Side-chain replacements in a minibinder against a DUF995 protein

The target was a DUF995 domain-containing protein from Rhodobacterales.

Target sequence: MRRFALIVLLIWPFTASAGDVWTPLSGSEIREALTGRTLQYETAWQDFRASGKTLYNAGSDSWGNWRIEDDQYCSQWPPNDLWACYEMERSGDRLRFVGPNNDITEADYKE

Starting binder sequence: QLSKEEKKFIKEVENNLKLLKELVKELEKGKKKTHAKEIPPLQAFIIIQLEEIKKNPNLRKYYDEFEKEYTKAKKIYEKKKSQ

This is the structural model for those sequences.
């Protein structure tokens, strides 16, 4: 004799869609994620070269320097002498930069 | 007196300073999506633009405006680094 039992199994892991979970990247993961790659922002793109050079284009080219420092991406844009550092996070194929005051810049791989 | 080419160049400087001011204001507020990573390369671009006009004393106000916004942003970036 079978009884109806509505067993709602709540242990089924909530499948997060791509882009919903952001995981912090270590310095080595940042280097691997950026080196030789081009990122697309809302109105700009940027490439990251193994030499430590980076090209940022928002209509005109800007050459800068980048390095990994204490699990952060850091960049400097001559003649501006400021080295600005950001934590980075990944969600699937997307990256984001976490700046001061929790400023978020999301990026997609361009190529 | 400003040539036609100088007026066009100054308009570009004004537009970039306006953008920088907007981005720094949003960074100060701590909004989630202000694109603050764009601030340092924009500052570098404006510095180059201002160096091209530094010989004209009538344009000193653009240096003052840039220095103000640069100082605001630098404090925010350096606060994070020092702590």
């Amino acid at each position: 004799m079978r009884r109806f039992a509505l067993i709602v199994l709540l242990i089924w892991p909530f499948t997060a869609s791509a882009g919903d979970v952001w995981t912090p990247l270590s310095g080595s993961e940042i280097r691997e994620a950026l080196t030789g790659r081009t990122l697309q922002y809302e109105t700009a793109w940027q490439d990251f070269r193994a030499s430590g050079k980076t090209l940022y284009n928002a209509g005109s080219d800007s050459w800068g320097n980048w390095r990994i420092e204490d699990d952060q991406y850091c960049s400097q844009w001559p003649p501006n002498d400021l080295w600005a550092c950001y934590e980075m996070e990944r969600s699937g194929d997307r990256l984001r930069f976490v700046g001061p005051n929790n400023d978020i810049t999301e990026a997609d791989y361009k190529e | 007196q400003l040539s036609k080419e100088e007026k066009k160049f100054i308009k570009e400087v004004e537009n970039n300073l306006k953008l920088l001011k907007e981005l720094v204001k949003e960074l100060e507020k701590g909004k989630k999506k202000t694109h603050a990573k764009e601030i340092p390369p924009l500052q570098a671009f404006i510095i180059i633009q201002l160096e091209e006009i530094k010989k004209n004393p009538n344009l000193r106000k653009y240096y003052d405006e840039f220095e103000k916004e640069y100082t605001k942003a630098k404090k925010i970036y350096e606060k994070k680094k020092s702590q």

All structures, and all verdicts on whether binding rose, fell or held, were computed rather than measured.

The way I read the prediction for trial 1, E12Q+F45M was a large loss for binding. The binder's E12, in helix 1, had made no stable contact, and F45, in helix 2, had only grazed the target's S60. The variant could not be placed reliably on the target, and such sparse contacts did not explain why.

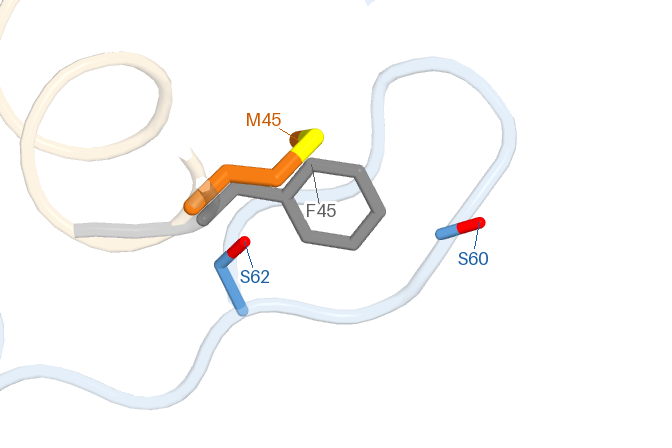
F45M overlaid on the earlier pose near target S60 and S62, with the old side chain gray, the new one orange and target residues blue. Each close-up shows one of several predicted models, with close polar atoms joined by dashes; the text counts only contacts that most of the models share.

Trial 2 logged E22K+F45M, and predicted affinity worsened sharply. The binder's E22, in helix 1, had no lasting contact either, and again no clear binding mode emerged. Suspicion fell on F45M, shared with the previous trial, though it was never tested alone.

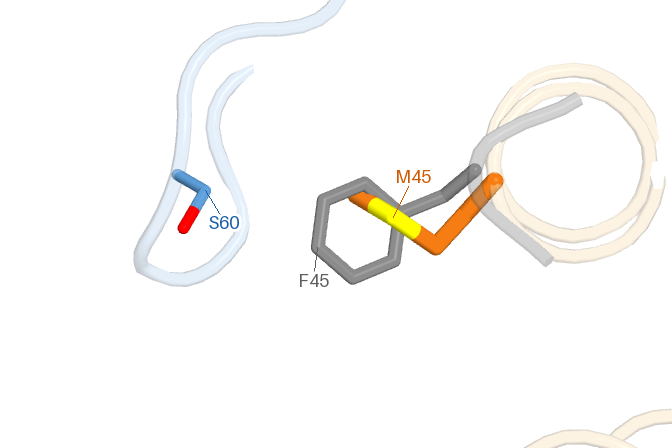
F45M overlaid on the earlier pose beside target S60.

With L27F+A36I in place in trial 3, the binder was predicted to underperform the running best. Its L27, in helix 1, had rested against target P100 and made a backbone hydrogen bond to N101. Its A36, at the start of helix 2, had done both with target D103. The variant's placement was uncertain, perhaps because larger side chains crowded these close approaches.

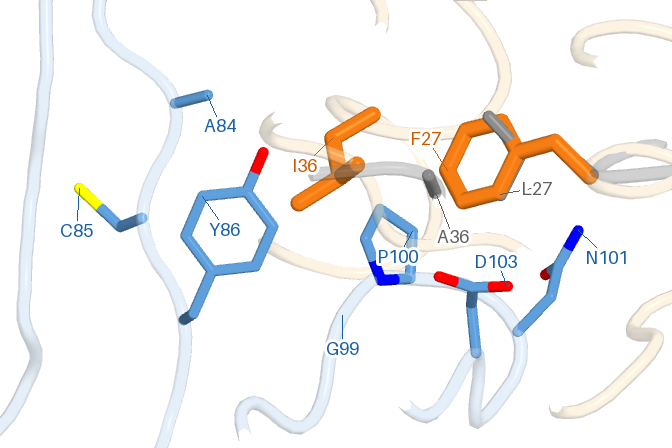
L27F+A36I overlaid on the earlier pose, with target Y86, P100, N101 and D103.

In trial 4, the model suggested that K32Q+I48V hindered recognition of the target. The binder's loop residue K32 had skimmed target N102, D103 and I104, while I48 in helix 2 had leaned on target P79. A shorter valine may have weakened that nonpolar contact, but there was no trustworthy pose to check.

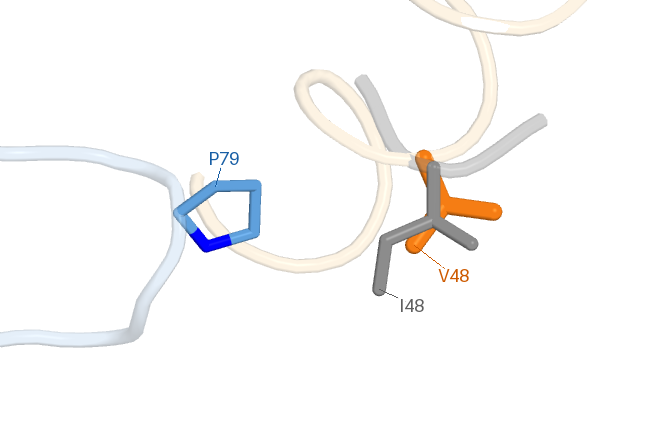
I48V overlaid on the earlier pose next to target P79.

Trial 5 tried E12Q+K81I, and binding rose greatly, per the model. The binder's Q12 still had no regular partner, and I81 in helix 3 just brushed target N101, where the lysine had made no stable contact.

The whole binder shifted, however. Its H35 gained a backbone-to-backbone hydrogen bond with target I104, and its E38 settled against target Y41 and hydrogen-bonded to Y56. Backbone hydrogen bonds from binder L27 to target N101, and from binder T34 and H35 to target D103, disappeared. The new seating plausibly accounted for the gain, though neither replacement's own contacts explained the move. Both were carried forward.

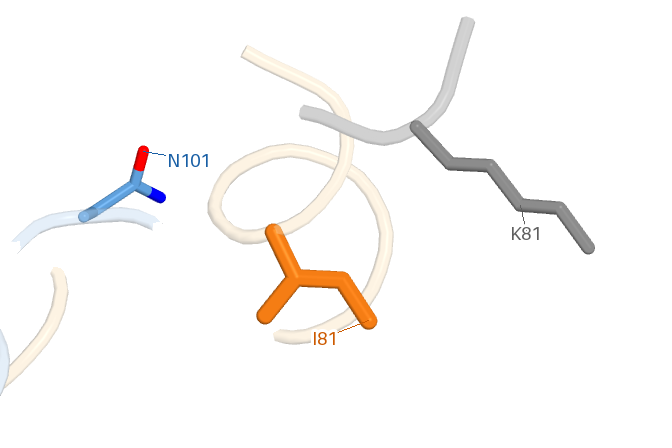
K81I near target N101, with the old binder overlaid on the new pose.

The binder in trial 6 carried K33M+F45I and outperformed the running best in predicted binding. In the loop, M33 gave up the lysine's salt bridge to target E106 but lay against both I104 and E106. In helix 2, F45 had by now been touching target S60 and D61, and I45 extended that patch to Y56 and S62. The binder's K32 also gained packing with target I104. A compact, branched side chain may have fitted position 45 better than a ring, though the credit could not be divided. This became the running best.

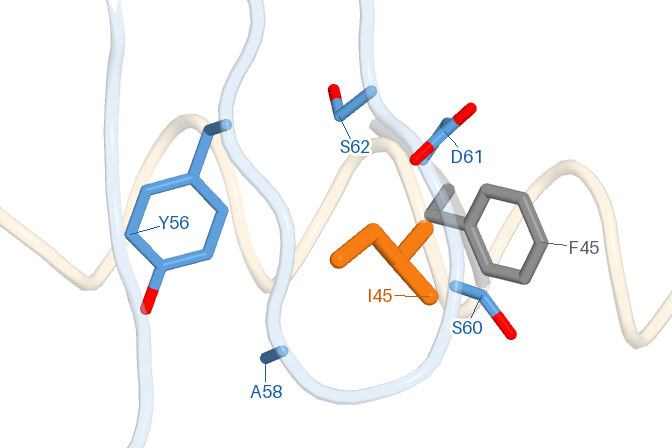
F45I among target Y56, S60, D61 and S62.

As I read the model, K37R+E38R in trial 7 was a heavy loss for binding. Both sat early in helix 2. R37 preserved the lysine's hydrogen bonds to target Y41 and Q46 and its packing with Y86, F97 and T105. R38 still touched target Y56, but lost the glutamate's hydrogen bond to it and the contacts with Y41 and T105. The binder moved, and its M33 left target I104 and E106. The charge reversal seemed the likelier cause, since arginine cannot accept a tyrosine's hydrogen bond as a carboxylate can.

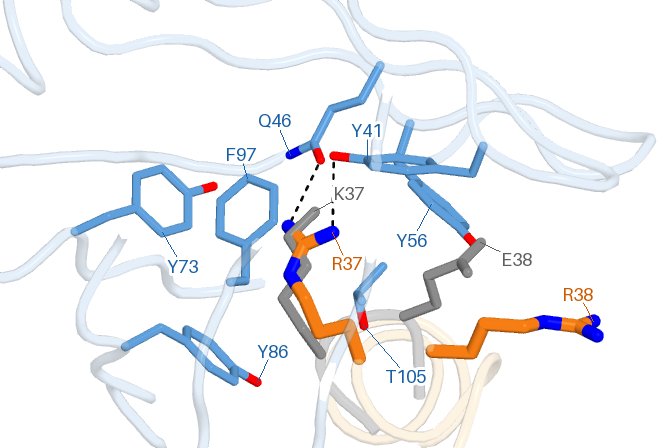
K37R+E38R with target Y41, Q46, Y56, Y86, F97 and T105.

Trial 8 brought K32Y+T34D, and computed affinity fell steeply. Both original loop residues had paired their backbones with target I104, and T34 had also hydrogen-bonded to target D103. Removing K32 might have eased repulsion from the target's nearby R96, but aspartate at 34 would have put one negative charge beside another. With no dependable pose, that remained a guess.

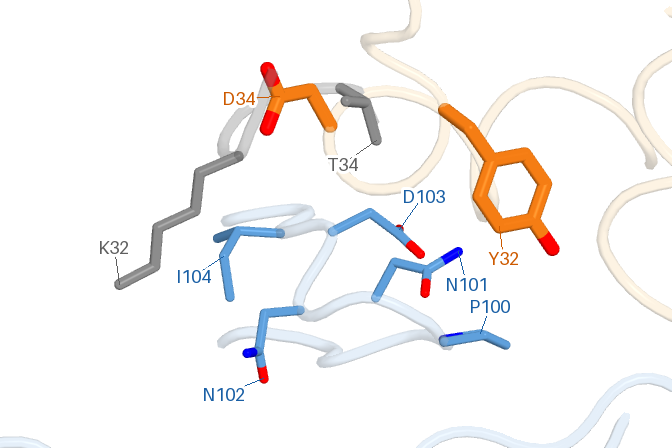
K32Y+T34D overlaid on the earlier pose along target P100 to I104.

With I45L+I48N in place in trial 9, the modelled binder appeared to fall short of the running best. Its L45 retained only target S60, letting go of Y56, D61 and S62, while position 48 had no persistent contact before or after. Binder Q12 gained a hydrogen bond to target S60, but binder T34 lost its backbone pairing with target I104. Leucine and isoleucine are the same size, so the lost packing suggested that the position of the branch mattered.

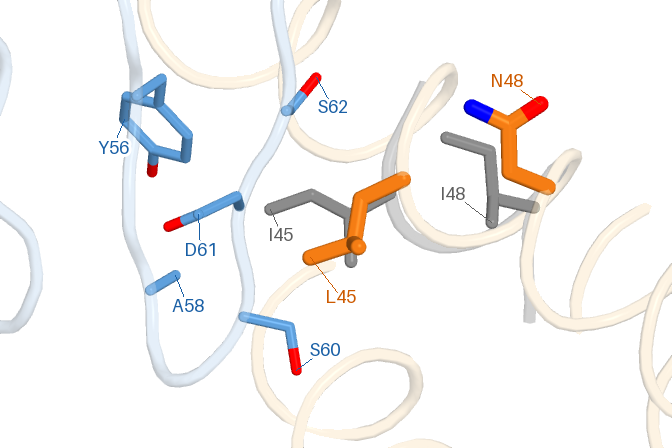
I45L+I48N with target Y56, S60, D61 and S62.

The model suggested that T34I+A36K, in trial 10, severely hindered recognition. The binder's T34 had hydrogen-bonded to target D103 and I104, and its A36 had nestled against D103. No convincing complex was found. Isoleucine lacks threonine's hydroxyl and lysine needs far more room than alanine, so either could have disturbed the junction between the loop and helix 2.

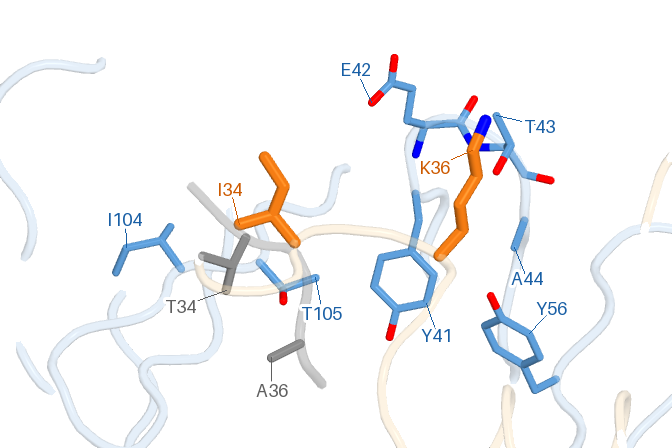
T34I+A36K overlaid on the earlier pose, with target Y41, E42, I104 and T105.

Trial 11 tried Q12M+E38S, and predicted binding dropped a long way. The binder's Q12 had been at the fringe of target G59 and S60, whereas E38 had lain against target Y41, Y56 and T105 and hydrogen-bonded to Y56. The variant's position was unresolved, but serine was probably too short to do the glutamate's job.

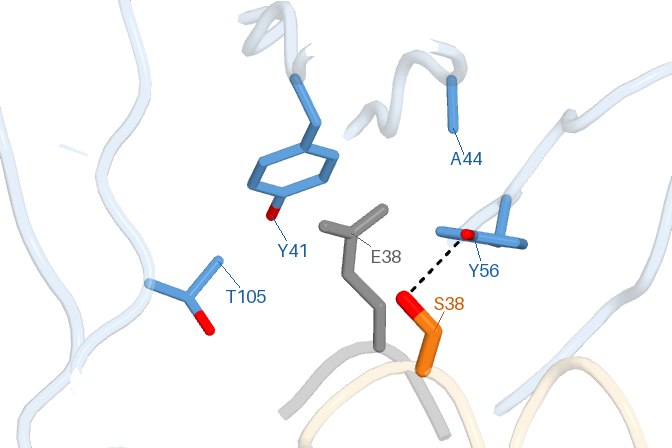
E38S with target Y41, A44, Y56 and T105.

Carrying E22K+M33K, the binder in trial 12 beat the running best in computed binding. The restored K33 gave up methionine's contact with target I104 and recovered the salt bridge to E106, while K22, like the glutamate before it, had no steady partner. Binder A36 and K37 gained backbone hydrogen bonds to target T105, although E38 stopped packing there. Charge pairing may have helped seat the loop, which would also point to F45I as the useful half of trial 6. Both new replacements were kept.

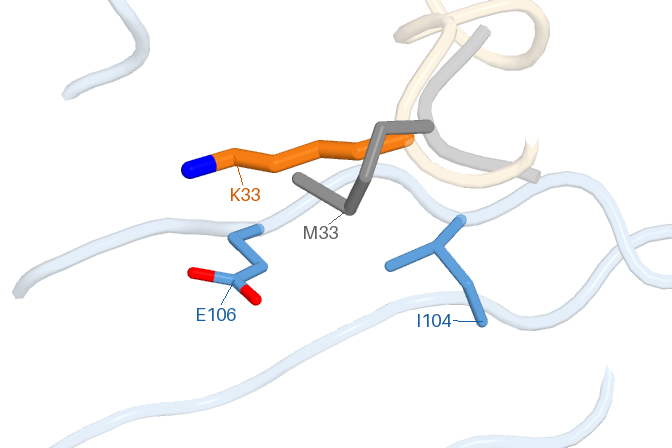
M33K beside target I104 and E106.

To my eye, the prediction for T34N+P41F in trial 13 was a major loss for binding. The binder's P41, in helix 2, had fitted against target Y56 and W77 with a backbone hydrogen bond to S62, and its T34 had paired with the backbone of target I104. The variant found no reliable seat. Proline's small ring sits well on aromatic faces and phenylalanine may have been too bulky, though the loop replacement could also have contributed.

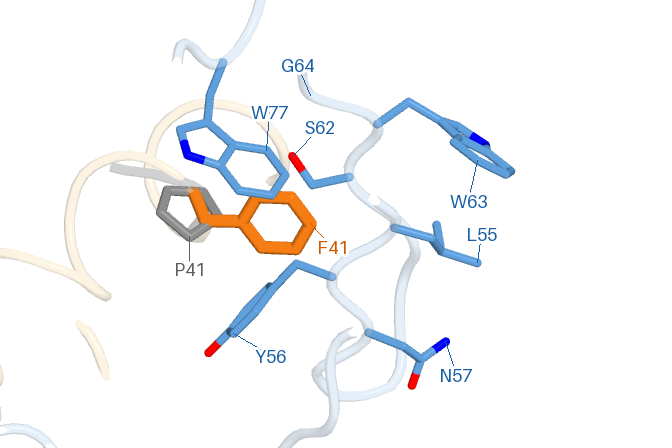
P41F overlaid on the earlier pose near target Y56, S62 and W77.

Trial 14 logged K37R+E38D, and expected affinity worsened. R37 kept the hydrogen bonds to target Y41 and Q46, but traded packing with Y73 and T105 for Y41, and its backbone bond moved from T105 to D103. The shorter D38 still hydrogen-bonded to target Y56 but no longer packed against it or Y41. Binder T34 and A36 found new bonds along target N101 to D103, while K32 lost its hold on target I104. Preserving the charges was apparently not enough.

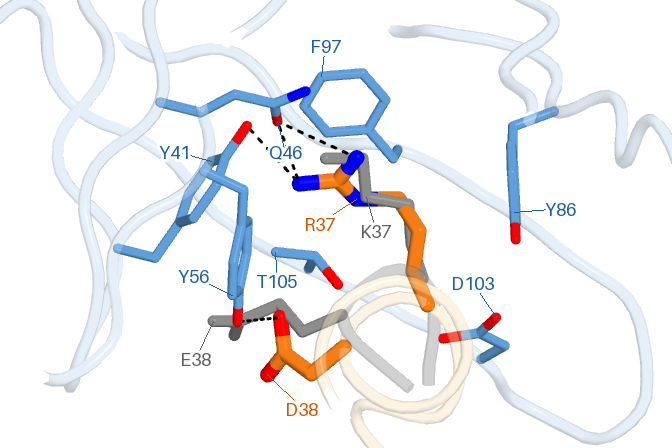
K37R+E38D with target Y41, Q46, Y56, D103 and T105.

With K33Y+P40M in place in trial 15, the binder was predicted to trail the running best by a wide margin. Y33 lost the salt bridge to target E106 and scarcely reached I104. In helix 2, M40 touched target L82 instead of W77, the proline's partner. Binder T34 gained a hydrogen bond to target D103, but A36 lost its backbone bond to target T105. Either replacement could have been responsible.

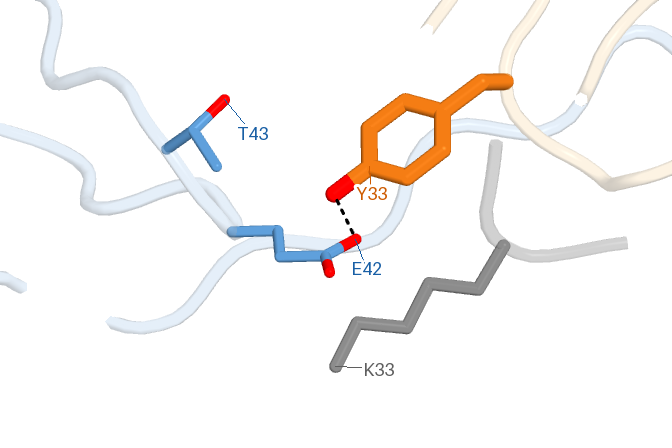
K33Y near target E42 and T43, with the old binder overlaid on the new pose.

For trial 16, the model suggested that L27N+A36I impaired recognition. The binder's L27 had rested on target D103, which the polar N27 hardly met. I36 kept the alanine's contacts with target D103 and T105, while packing against T105 passed from binder H35 to E38. Both trials that changed positions 27 and 36 lost ground, but neither separated their effects.

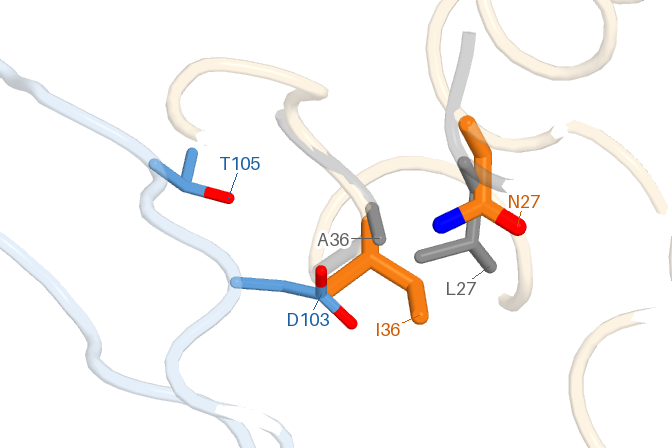
L27N+A36I beside target D103 and T105.

The best design overall came from trial 12. It differed from the start by E12Q+E22K+F45I+K81I and was predicted to bind far better, with a confidently modelled interface.

Final binder sequence: QLSKEEKKFIKQVENNLKLLKKLVKELEKGKKKTHAKEIPPLQAIIIIQLEEIKKNPNLRKYYDEFEKEYTKAKKIYEKKISQ

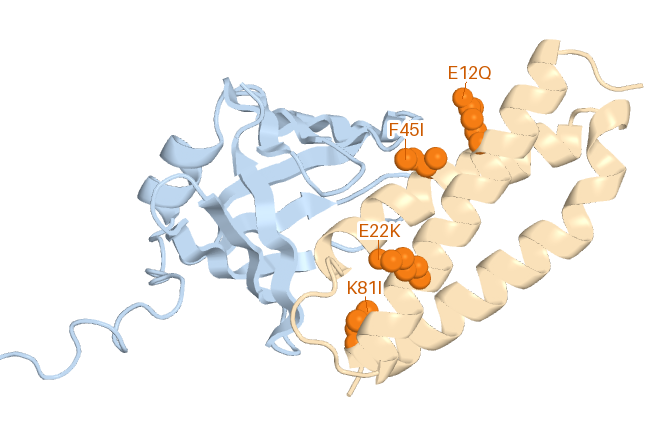
The final complex, with the target pale blue, the binder pale orange and the side chains that differ from the start as orange spheres.

The predictions favored a binder whose residues 32 to 37 ran along the target strand from D103 to E106, held by backbone hydrogen bonds, with lysine at 33 pairing with target E106. In helix 2, they favored lysine at 37, long enough to lie against target Y73, Y86 and F97 while bonding to Y41 and Q46, and glutamate at 38 to reach target Y41 and Y56. Compact binder residues P40, P41 and A44 covered target W77, and isoleucine at 45 best fitted the target patch of Y56 and S60 to S62. Binder Q12 and I81 were worth keeping as a pair, despite making little contact.

Because replacements came in pairs, the warnings were less certain for any single position. The predictions disfavored binders with bulkier residues at 36, 40 or 41, methionine or leucine at 45, arginine at 37, a shortened or positive side chain at 38, or replacements of L27, K32 or T34.